# Side-chain substitutions in a minibinder for a SipL SPOCS domain

The target, a SipL SPOCS domain-containing protein from Erysipelotrichales: MLINQNELEKLCKYLYPKLFDYKDIVLNNLEIKIDNYIHIKANLNYYNIDTKLKAIARIRVENEIIIDIKGVIKYGIINLDLNKVLKETVKDIPYLVINDESIIIDNEYIKDIKLKDEYVSIELK

The starting design, a 77-residue minibinder with four helices: SSSEELLEELIETAEDAANGDDDASDRFIRLFRKFDPDDPGAQAFERVILEAEEEREDDDDFDDDDEDFEELLAEFE

Predicted structure:
Amino acid sequence: MLINQNELEKLCKYLYPKLFDYKDIVLNNLEIKIDNYIHIKANLNYYNIDTKLKAIARIRVENEIIIDIKGVIKYGIINLDLNKVLKETVKDIPYLVINDESIIIDNEYIKDIKLKDEYVSIELK
Amino acid sequence: SSSEELLEELIETAEDAANGDDDASDRFIRLFRKFDPDDPGAQAFERVILEAEEEREDDDDFDDDDEDFEELLAEFE
């Protein structure tokens, strides 16, 4: 199964309000670029404060799906480490576990995920 | 009330975090999670941040620097 950058952007825009049960989050812009990594740039508004995010992610598939992610968040005038923000927010999402640098997702169905130029290739078990 | 104490602590922590204090950034994240978005204190905090943004001139280089991605990428290698 192949998912290009535009499809991934649309999927993320669809999923974020279902995954994050926070009031007053408005996603204003999301840009995703894929090469050997996923590059993420987002503009959003949270409690009427302009928030900007930049991140790079890598996906590994083992017994679990492991997403290595690094990034920065600018919340108004405040610069925040993305991993620390994720660690606090993931406590509310029961199917996600996070450690210092990675998001860990249970893997029942996926054999492999490969990042290619401008698309993601997903192989099912 | 405890909301006024939380608001004062949140603002002080936000100012320290904005000045580059990493420990304050960590505290801000934990304090902000305790904050009820419908609380009048949340609205006061929002106003403080918005006023601080208006006072900052020529601030927003965040979107213009592709080198930030190169720095993030270097952390994987």

The site had two parts. The binder's first three helices lay against the target's Tyr46, Tyr47, Ile49, the stretch from Tyr75 to Leu80, and a helix bearing Lys84, Val85 and Glu88. Its long acidic loop and fourth helix covered target strands around Ile56, edged by Tyr37, Lys41, Lys52, Lys54, Arg58 and Lys70.

All structures and binding effects here were computed, and none were measured. Each variant was built on the best design so far and compared with it. Substituted positions belong to the binder, and the residues they touch belong to the target.

## I49M, E53Y, F62D and E75D

Binder Ile49 touched the target's Ile49, Glu53 met Gly76, and Glu75 met Lys70. The loop's Phe62 lay across Lys52, Leu53, Lys54, Val72 and Lys74. Replacing them was predicted to be neutral for binding, and the starting design stayed.

Asp62 only grazed Lys52, but Met49 added Tyr75 and Ile78, Tyr53 reached Ile77, and binder Asp65 formed salt bridges with Lys41 and Lys54. These gains may have offset the missing ring.

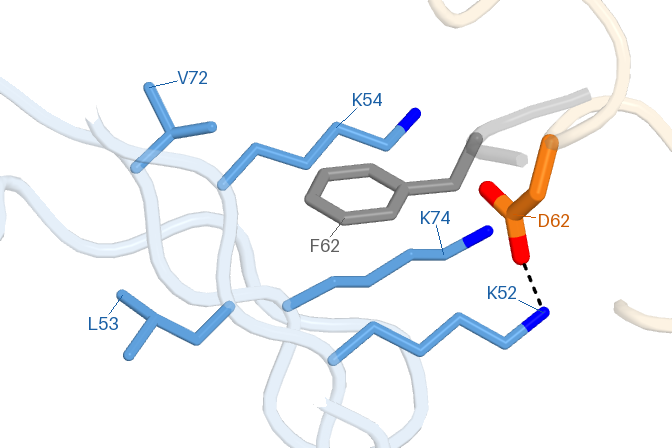
F62D beside target Lys52, Lys54, Val72 and Lys74, with the old side chain gray, the new one orange and target residues blue. Here and below, any dashes link polar atoms that lie close in one sampled model; only those that persist from model to model count as bonds in the text.

## S25Q, F69T and F76Y

Ser25 brushed Asn79 and Leu80. In the fourth helix, Phe69 covered His39 to Lys41 and Lys54 to Ile56, while Phe76 sat among Tyr37, Ile56, Arg58 and Lys70. The modelled binder gripped about as tightly as before, so nothing was kept.

Thr69 retained only Ile56. Hydrogen bonds to the target's backbone, from Gln25 at Asp81 and Tyr76 at Ile56, Asp68 and Ile69, perhaps compensated.

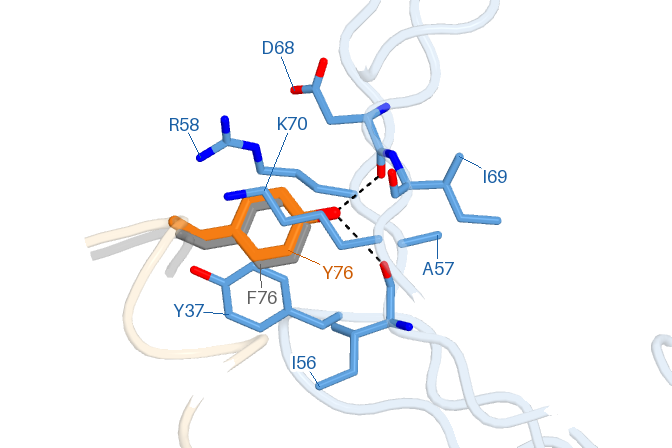
F76Y among target Tyr37, Ile56, Arg58 and Lys70.

## A14S, F28A and F62Y

Ala14 touched Ile78, Phe28 nestled against Tyr75, Ile78 and Leu80, and Phe62 covered the patch around Lys52. This variant was predicted to underperform by a wide margin.

No reliable bound structure emerged. Removing Phe28's ring from a hydrophobic cluster is a plausible cause, though it was never tested alone.

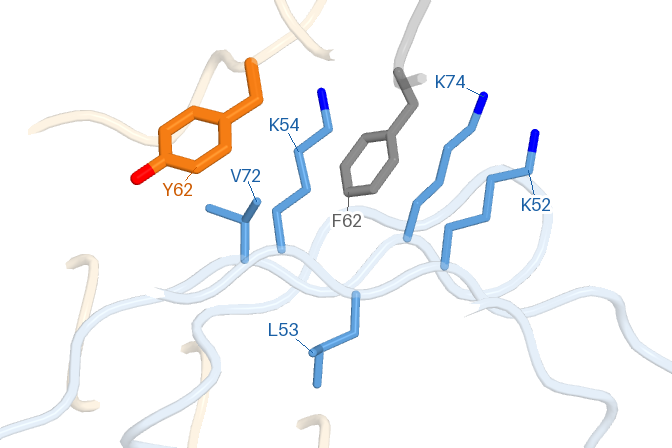
F62Y overlaid on the earlier design's pose, near target Lys52, Lys54 and Val72.

## R33G, F62D and D68E

Arg33 formed salt bridges with Glu88 and Asp92, Phe62 rested on the strands, and binder Asp68 paired with Lys54. The computed effect was little change in binding, and the starting design remained.

Glu68 kept the Lys54 pairing, while Gly33 and Asp62 made no lasting contact. Arg33 had also been near the target's like-charged Lys91, which may have limited its value.

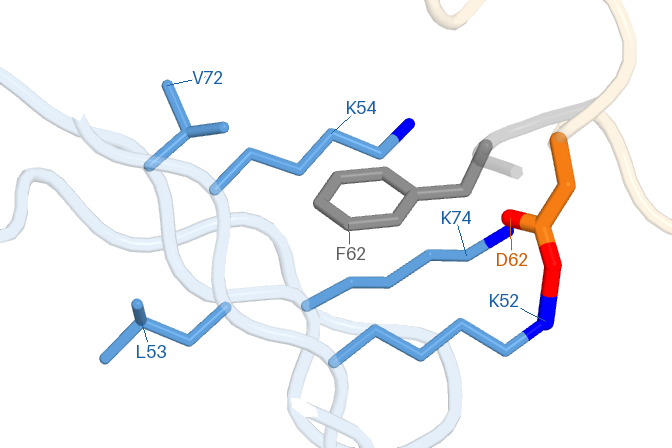
F62D near target Lys52, Leu53, Lys54, Val72 and Lys74.

## R33P, E46V, L73M and F76W

Arg33 paired with Glu88 and Asp92, Glu46 hydrogen-bonded to Asn48, Leu73 touched Tyr37, and Phe76 lay between Tyr37 and Lys70. The predicted interface became stronger, making this the best design so far.

Pro33 had no steady partner, Val46 met the target's Tyr47 and Ile49, and Met73 extended to Ile56. Trp76 covered the same residues as phenylalanine with a larger ring. Burying more nonpolar surface probably helped, although the credit cannot be divided.

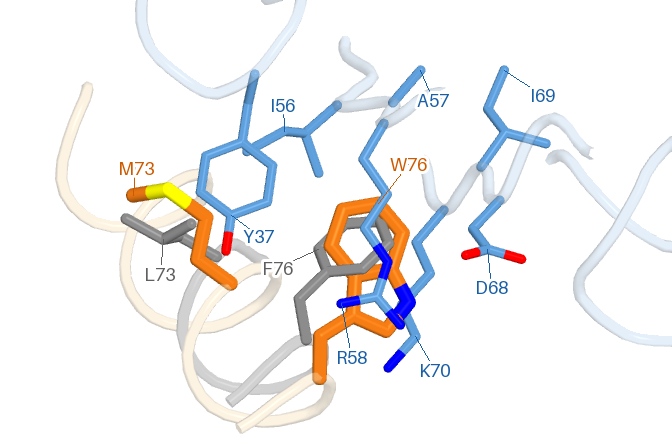
F76W and L73M against target Tyr37, Ile56, Arg58 and Lys70.

## F32L and E77Q

Phe32 sat against Tyr46, Tyr47 and Tyr75, and the terminal Glu77 hydrogen-bonded to Tyr37. According to the model, the pair probably enhanced recognition, and both were carried forward.

Leu32 touched the same tyrosines, while Gln77 only skimmed Tyr37. Binder Pro33 now reached Tyr47, and Pro37 made a backbone hydrogen bond with Asn48. The smaller leucine may have let the second helix settle better.

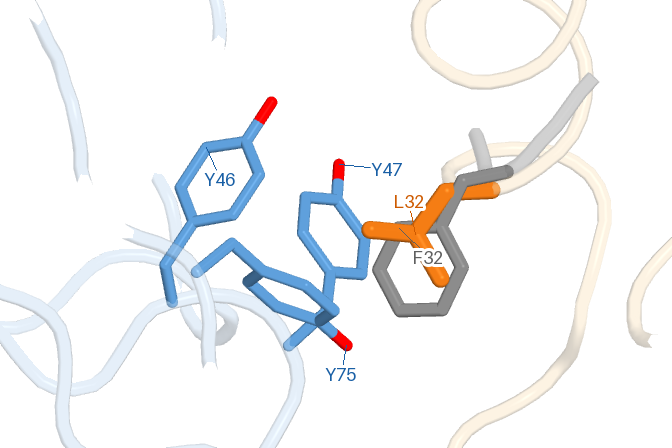
F32L beside target Tyr46, Tyr47 and Tyr75.

## F45W, I49M, R56K and F69M

Phe45 touched Tyr75, binder Ile49 met target Ile49, and Arg56 leaned on Ile77. Phe69 now spanned Lys54 to Ile56, Lys70 and Gly71. These substitutions were predicted to be detrimental.

Met49 gained Tyr75, but Trp45 hardly reached it, Lys56 let go of Ile77, and Met69 lost Lys70. Several small packing losses may have added up.

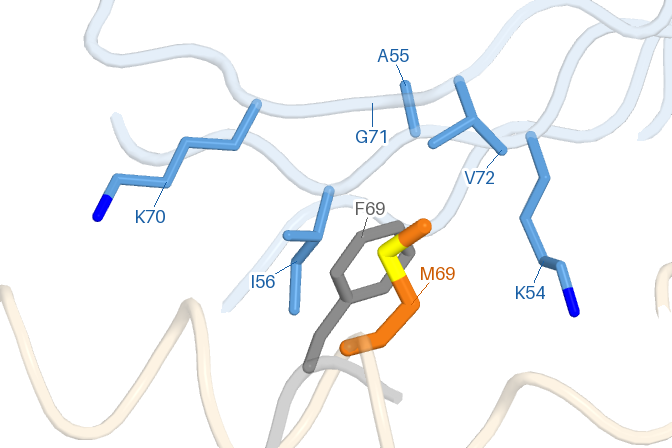
F69M over target Lys54, Ala55, Ile56 and Lys70.

## I11L, E53A, F62E and E70A

Ile11 and Glu70 had no regular target partner, Glu53 touched Gly76, and Phe62 still spanned Lys52 to Lys74. The modelled grip loosened.

Ala53 kept Gly76. Glu62 traded broad packing for a salt bridge with Lys52, while binder Asp63 lost its own to that lysine. Lysines offer hydrocarbon stems as well as charges, and a ring may use them better here, though earlier variants had tolerated F62D.

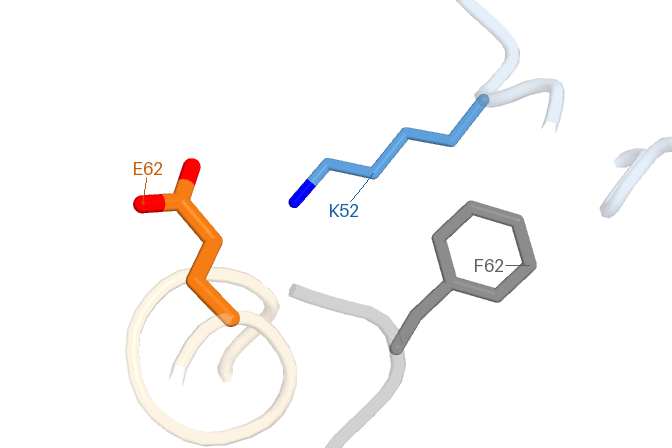
F62E near target Lys52, with the old binder overlaid on the new pose.

## D26E and D59S

Asp26 formed a salt bridge with Lys84, and Asp59 grazed Lys74. The variant was predicted to perform like the best design so far and was not adopted.

Glu26 preserved the salt bridge, and Ser59 had no steady contact. Either acid length apparently suited Lys84.

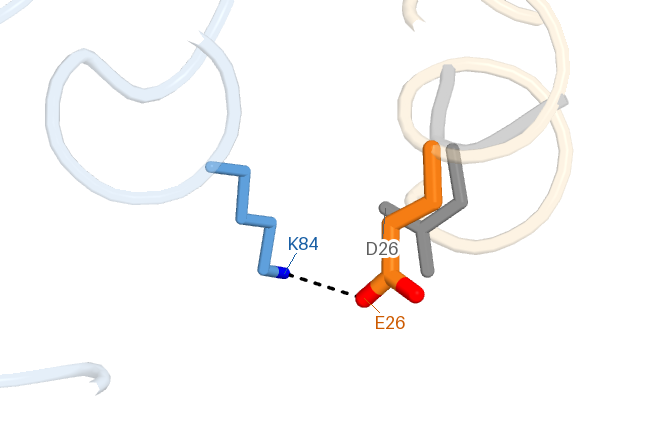
D26E beside target Lys84.

## E53N, F62Q and M73L

Glu53 touched Gly76, Phe62 covered its lysine-lined patch, and Met73 lay on Tyr37 and Ile56, with a backbone hydrogen bond to Tyr37. Predicted binding weakened.

Asn53 kept Gly76, and Leu73 kept the packing but not the hydrogen bond. Gln62 found no stable partner, so the vacated patch was a likely contributor.

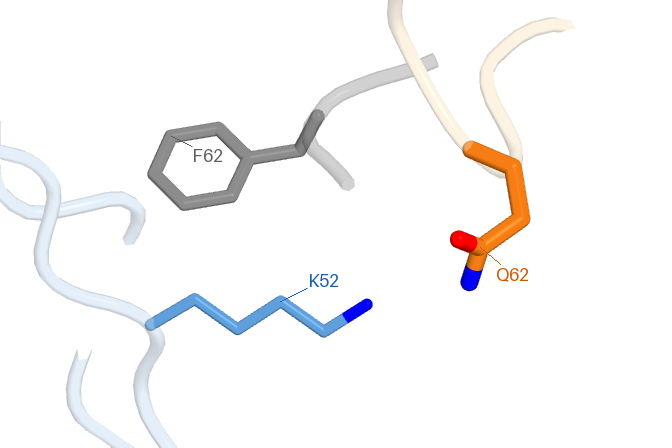
F62Q near target Lys52, with the old binder overlaid on the new pose.

## I29L and F69L

Ile29 fitted among Leu80, Lys84, Val85 and Glu88, while Phe69 lay across the strands at Ile56. With leucine at both, the computed interface became weaker.

Leu29 lost Leu80 and Glu88, and Leu69 retained only Lys54 and Ala55. Both positions stayed hydrophobic, which suggests that shape and reach also mattered.

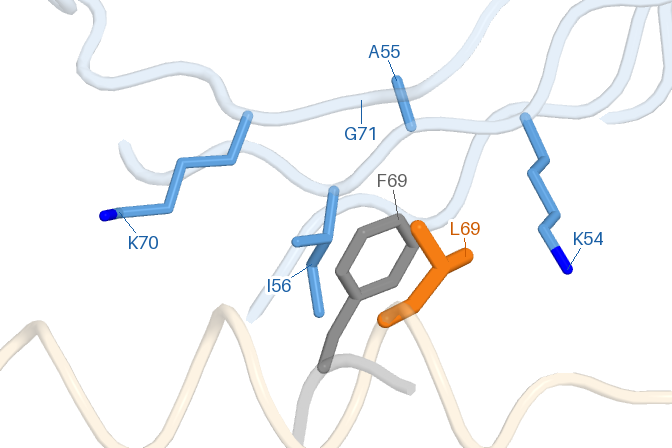
F69L over target Lys54, Ala55, Ile56, Lys70 and Gly71.

## A14E, F62M and D68S

Ala14 lightly touched Ile78, Phe62 covered the Lys52 patch, and binder Asp68 paired with Lys54. In the model, recognition was severely impaired.

Glu14 pressed a charged side chain against Ile78, Met62 held only Lys54, and Ser68 lost the salt bridge. Disturbing both parts of the site at once could explain the large drop.

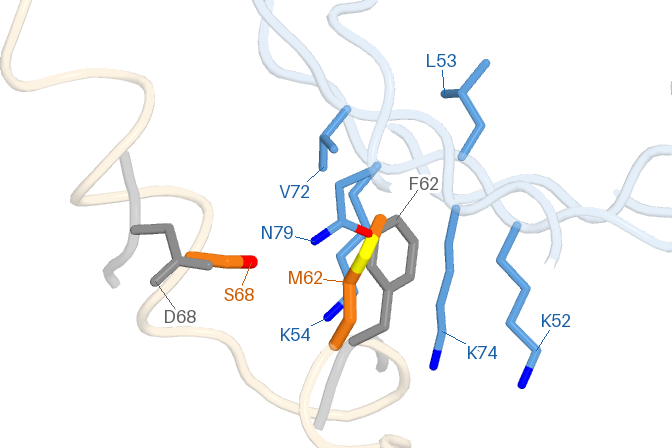
F62M and D68S near target Lys52, Lys54, Val72 and Lys74.

## L32W and F62E

Leu32 sat against Tyr46, Tyr47 and Tyr75, and Phe62 lay between Lys52 and Lys74. The pair was predicted to harm binding.

Trp32 hydrogen-bonded to Tyr75 but lost Tyr46, and binder Pro33 left Tyr47. Glu62 made no lasting contact. Crowding at the tyrosines, the missing phenyl ring or both could be responsible.

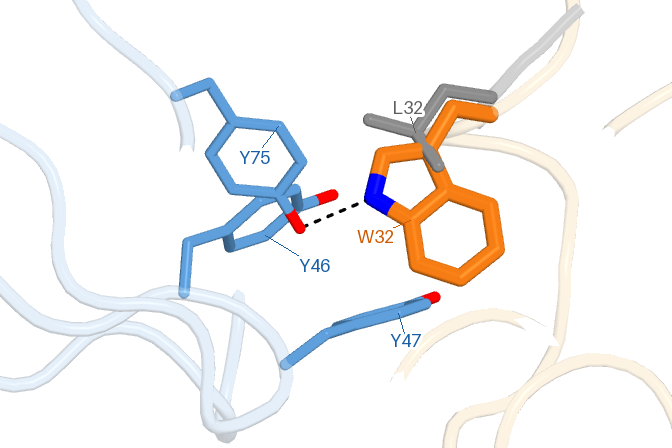
L32W beside target Tyr46, Tyr47 and Tyr75.

## S25F, F69V and W76Y

Ser25 skimmed Asn79 and Leu80, Phe69 covered Ile56 and its neighbors, and Trp76 packed against Tyr37, Ile56 to Arg58, and target Asp68. The predicted grip became far looser.

The complex could not be modelled confidently, so contacts offer no explanation. An earlier variant had tolerated a small residue at 69 with tyrosine at 76, so neither can simply be blamed.

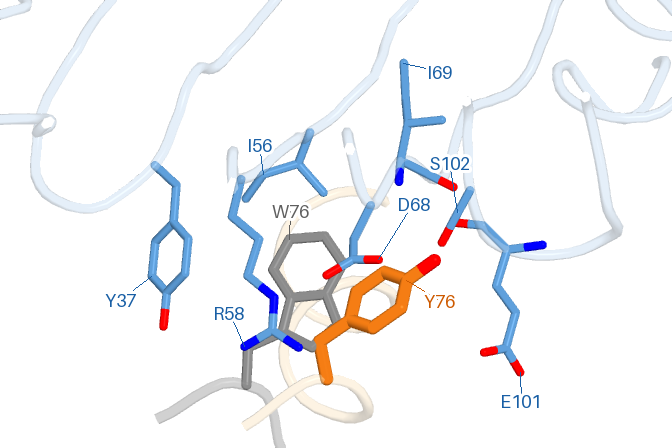
W76Y overlaid on the earlier design's pose, near target Tyr37, Ile56 and Arg58.

## F62Q and M73F

Phe62 packed around Lys52 and Val72, and Met73 touched Tyr37 and Ile56. The variant underperformed in the prediction.

Phe73 kept those partners but lacked the backbone hydrogen bond to Tyr37. Gln62 again had no steady contact, and binder Asp63 again lost Lys52, hinting that the ring helped position the loop.

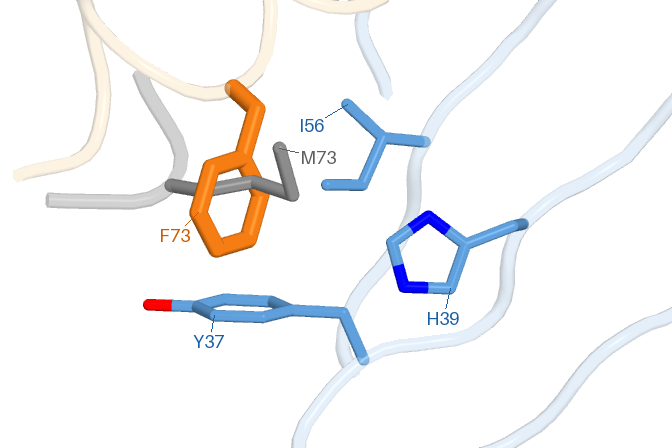
M73F near target Tyr37, His39 and Ile56, with the old binder overlaid on the new pose.

## I29Q and W76F

Ile29 bridged Leu80 and the target's helix, while Trp76 lay between Tyr37 and Arg58. Binding was expected to weaken greatly.

Gln29 kept only Leu80. Phe76 still packed widely, though without the backbone hydrogen bond to Arg58. Putting a polar group in place of isoleucine beside Val85 seems the likelier cause, but the effects were not separated.

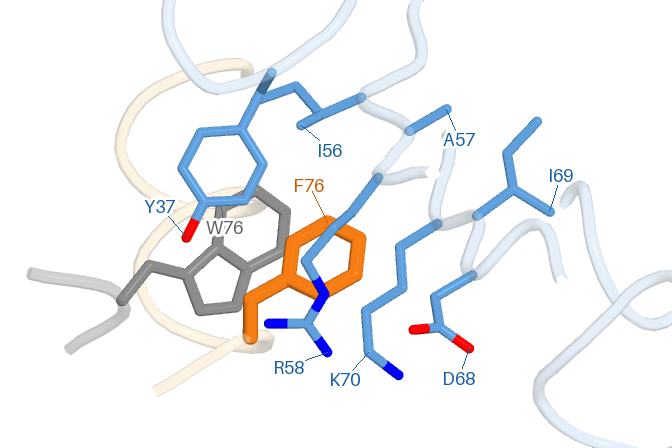
W76F among target Tyr37, Ile56, Arg58 and Lys70, with the old binder overlaid on the new pose.

## F35M, D65F and L72T

Phe35 and Asp65, both in loops, had no steady target contact, and Leu72 touched Lys70. The modelled interface became stronger, and this became the best design so far.

Phe65 spread over His39, Lys41, Lys54, Ala55 and Ile56. Thr72 touched Ile56 and Lys70, Met35 grazed Tyr47, and binder Asp64 gained a backbone hydrogen bond with Lys54. The new ring probably contributed most, by covering strand surface that aspartate had left unused.

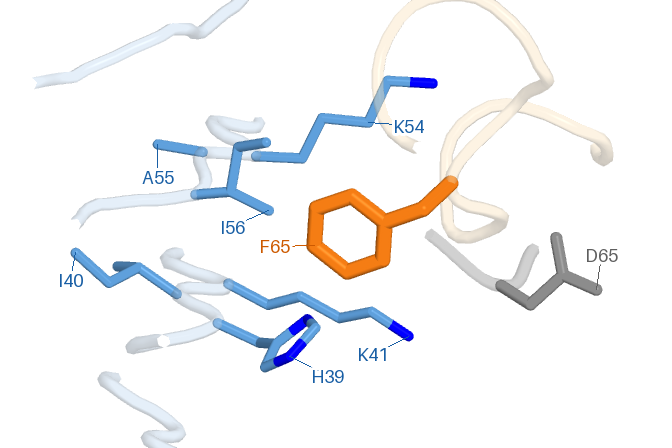
D65F over target His39, Lys41, Lys54 and Ile56, with the old binder overlaid on the new pose.

## A18W, F65Y, M73Y and W76D

Ala18 touched Ile77, Phe65 covered the patch beside His39, and Met73 and Trp76 shared Tyr37 and Ile56. The model indicated badly impaired recognition.

Trp18 added Ile78, but Asp76 hardly touched Arg58. Tyr73 reached into tryptophan's former site, and Tyr65 moved to Val72. The loop and fourth helix appear to have shifted, losing backbone hydrogen bonds with Lys41 and Lys54.

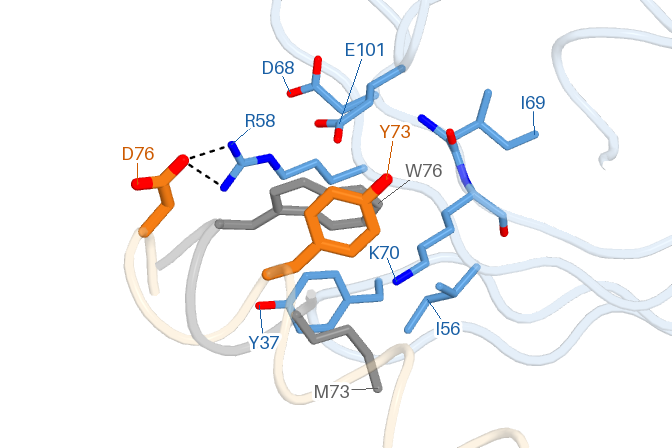
M73Y and W76D near target Tyr37, Ile56, Arg58 and Lys70.

## A14I, L32F, D68S and W76R

Ala14 brushed Ile78, Leu32 met the tyrosines, binder Asp68 grazed Lys70, and Trp76 covered Tyr37 and Ile56 to Arg58. The set was predicted to be highly detrimental.

Ile14 packed against Ile78, Phe32 kept the tyrosines, and Ser68 had no partner. Arg76 formed salt bridges with the target's Asp68 and Glu101, but left Tyr37 and Ile56 and approached the positive Arg58 and Lys70. Ion pairs were probably a poor exchange for aromatic packing.

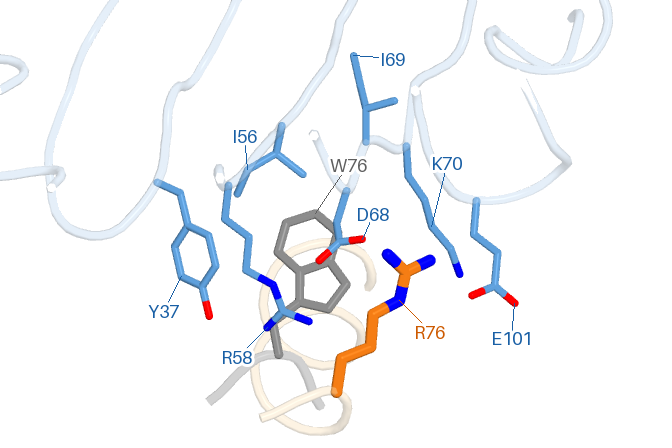
W76R near target Ile56, Arg58, Asp68, Lys70 and Glu101.

## What this target wants from a binder

The best design overall carried F32L, R33P, F35M, E46V, D65F, L72T, L73M, F76W and E77Q. It was predicted to bind far better than the start, with a confidently modelled interface.

Its sequence: SSSEELLEELIETAEDAANGDDDASDRFIRLLPKMDPDDPGAQAFVRVILEAEEEREDDDDFDDFDEDFEETMAEWQ

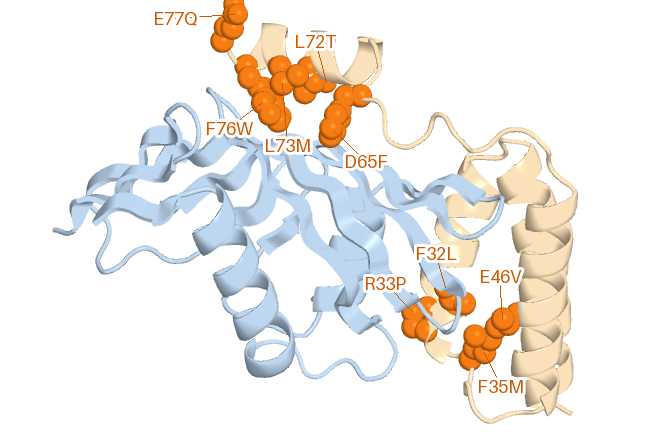
The final complex, with the target pale blue, the binder pale orange and side chains that differ from the start as orange spheres.

The predictions favor broad nonpolar coverage of the target's strands: binder Phe62 by Lys52 and Val72, Phe65 by His39 and Lys54, Phe69 over Ile56, and Trp76 between Tyr37 and Arg58. Met73 and Thr72 fill in beside them, and backbone hydrogen bonds tie the loop to Lys41 and Lys54. Early variants tolerated losing Phe62 or Phe69, but every later variant replacing either fared worse.

Across the rest of the site, the predictions favor binder Phe28 against Tyr75, Ile78 and Leu80, branched Ile29 beside Val85, and a medium-sized leucine at 32 among the tyrosines. Either acid at 26 can pair with Lys84, whereas the salt bridges from position 33 appeared dispensable.

They argue against charge at 76, a polar side chain at 29, stripping the ring from 28, and exchanging aromatic packing for salt bridges merely because the target is rich in lysine. Since substitutions always came in groups, each single-position preference remains an inference.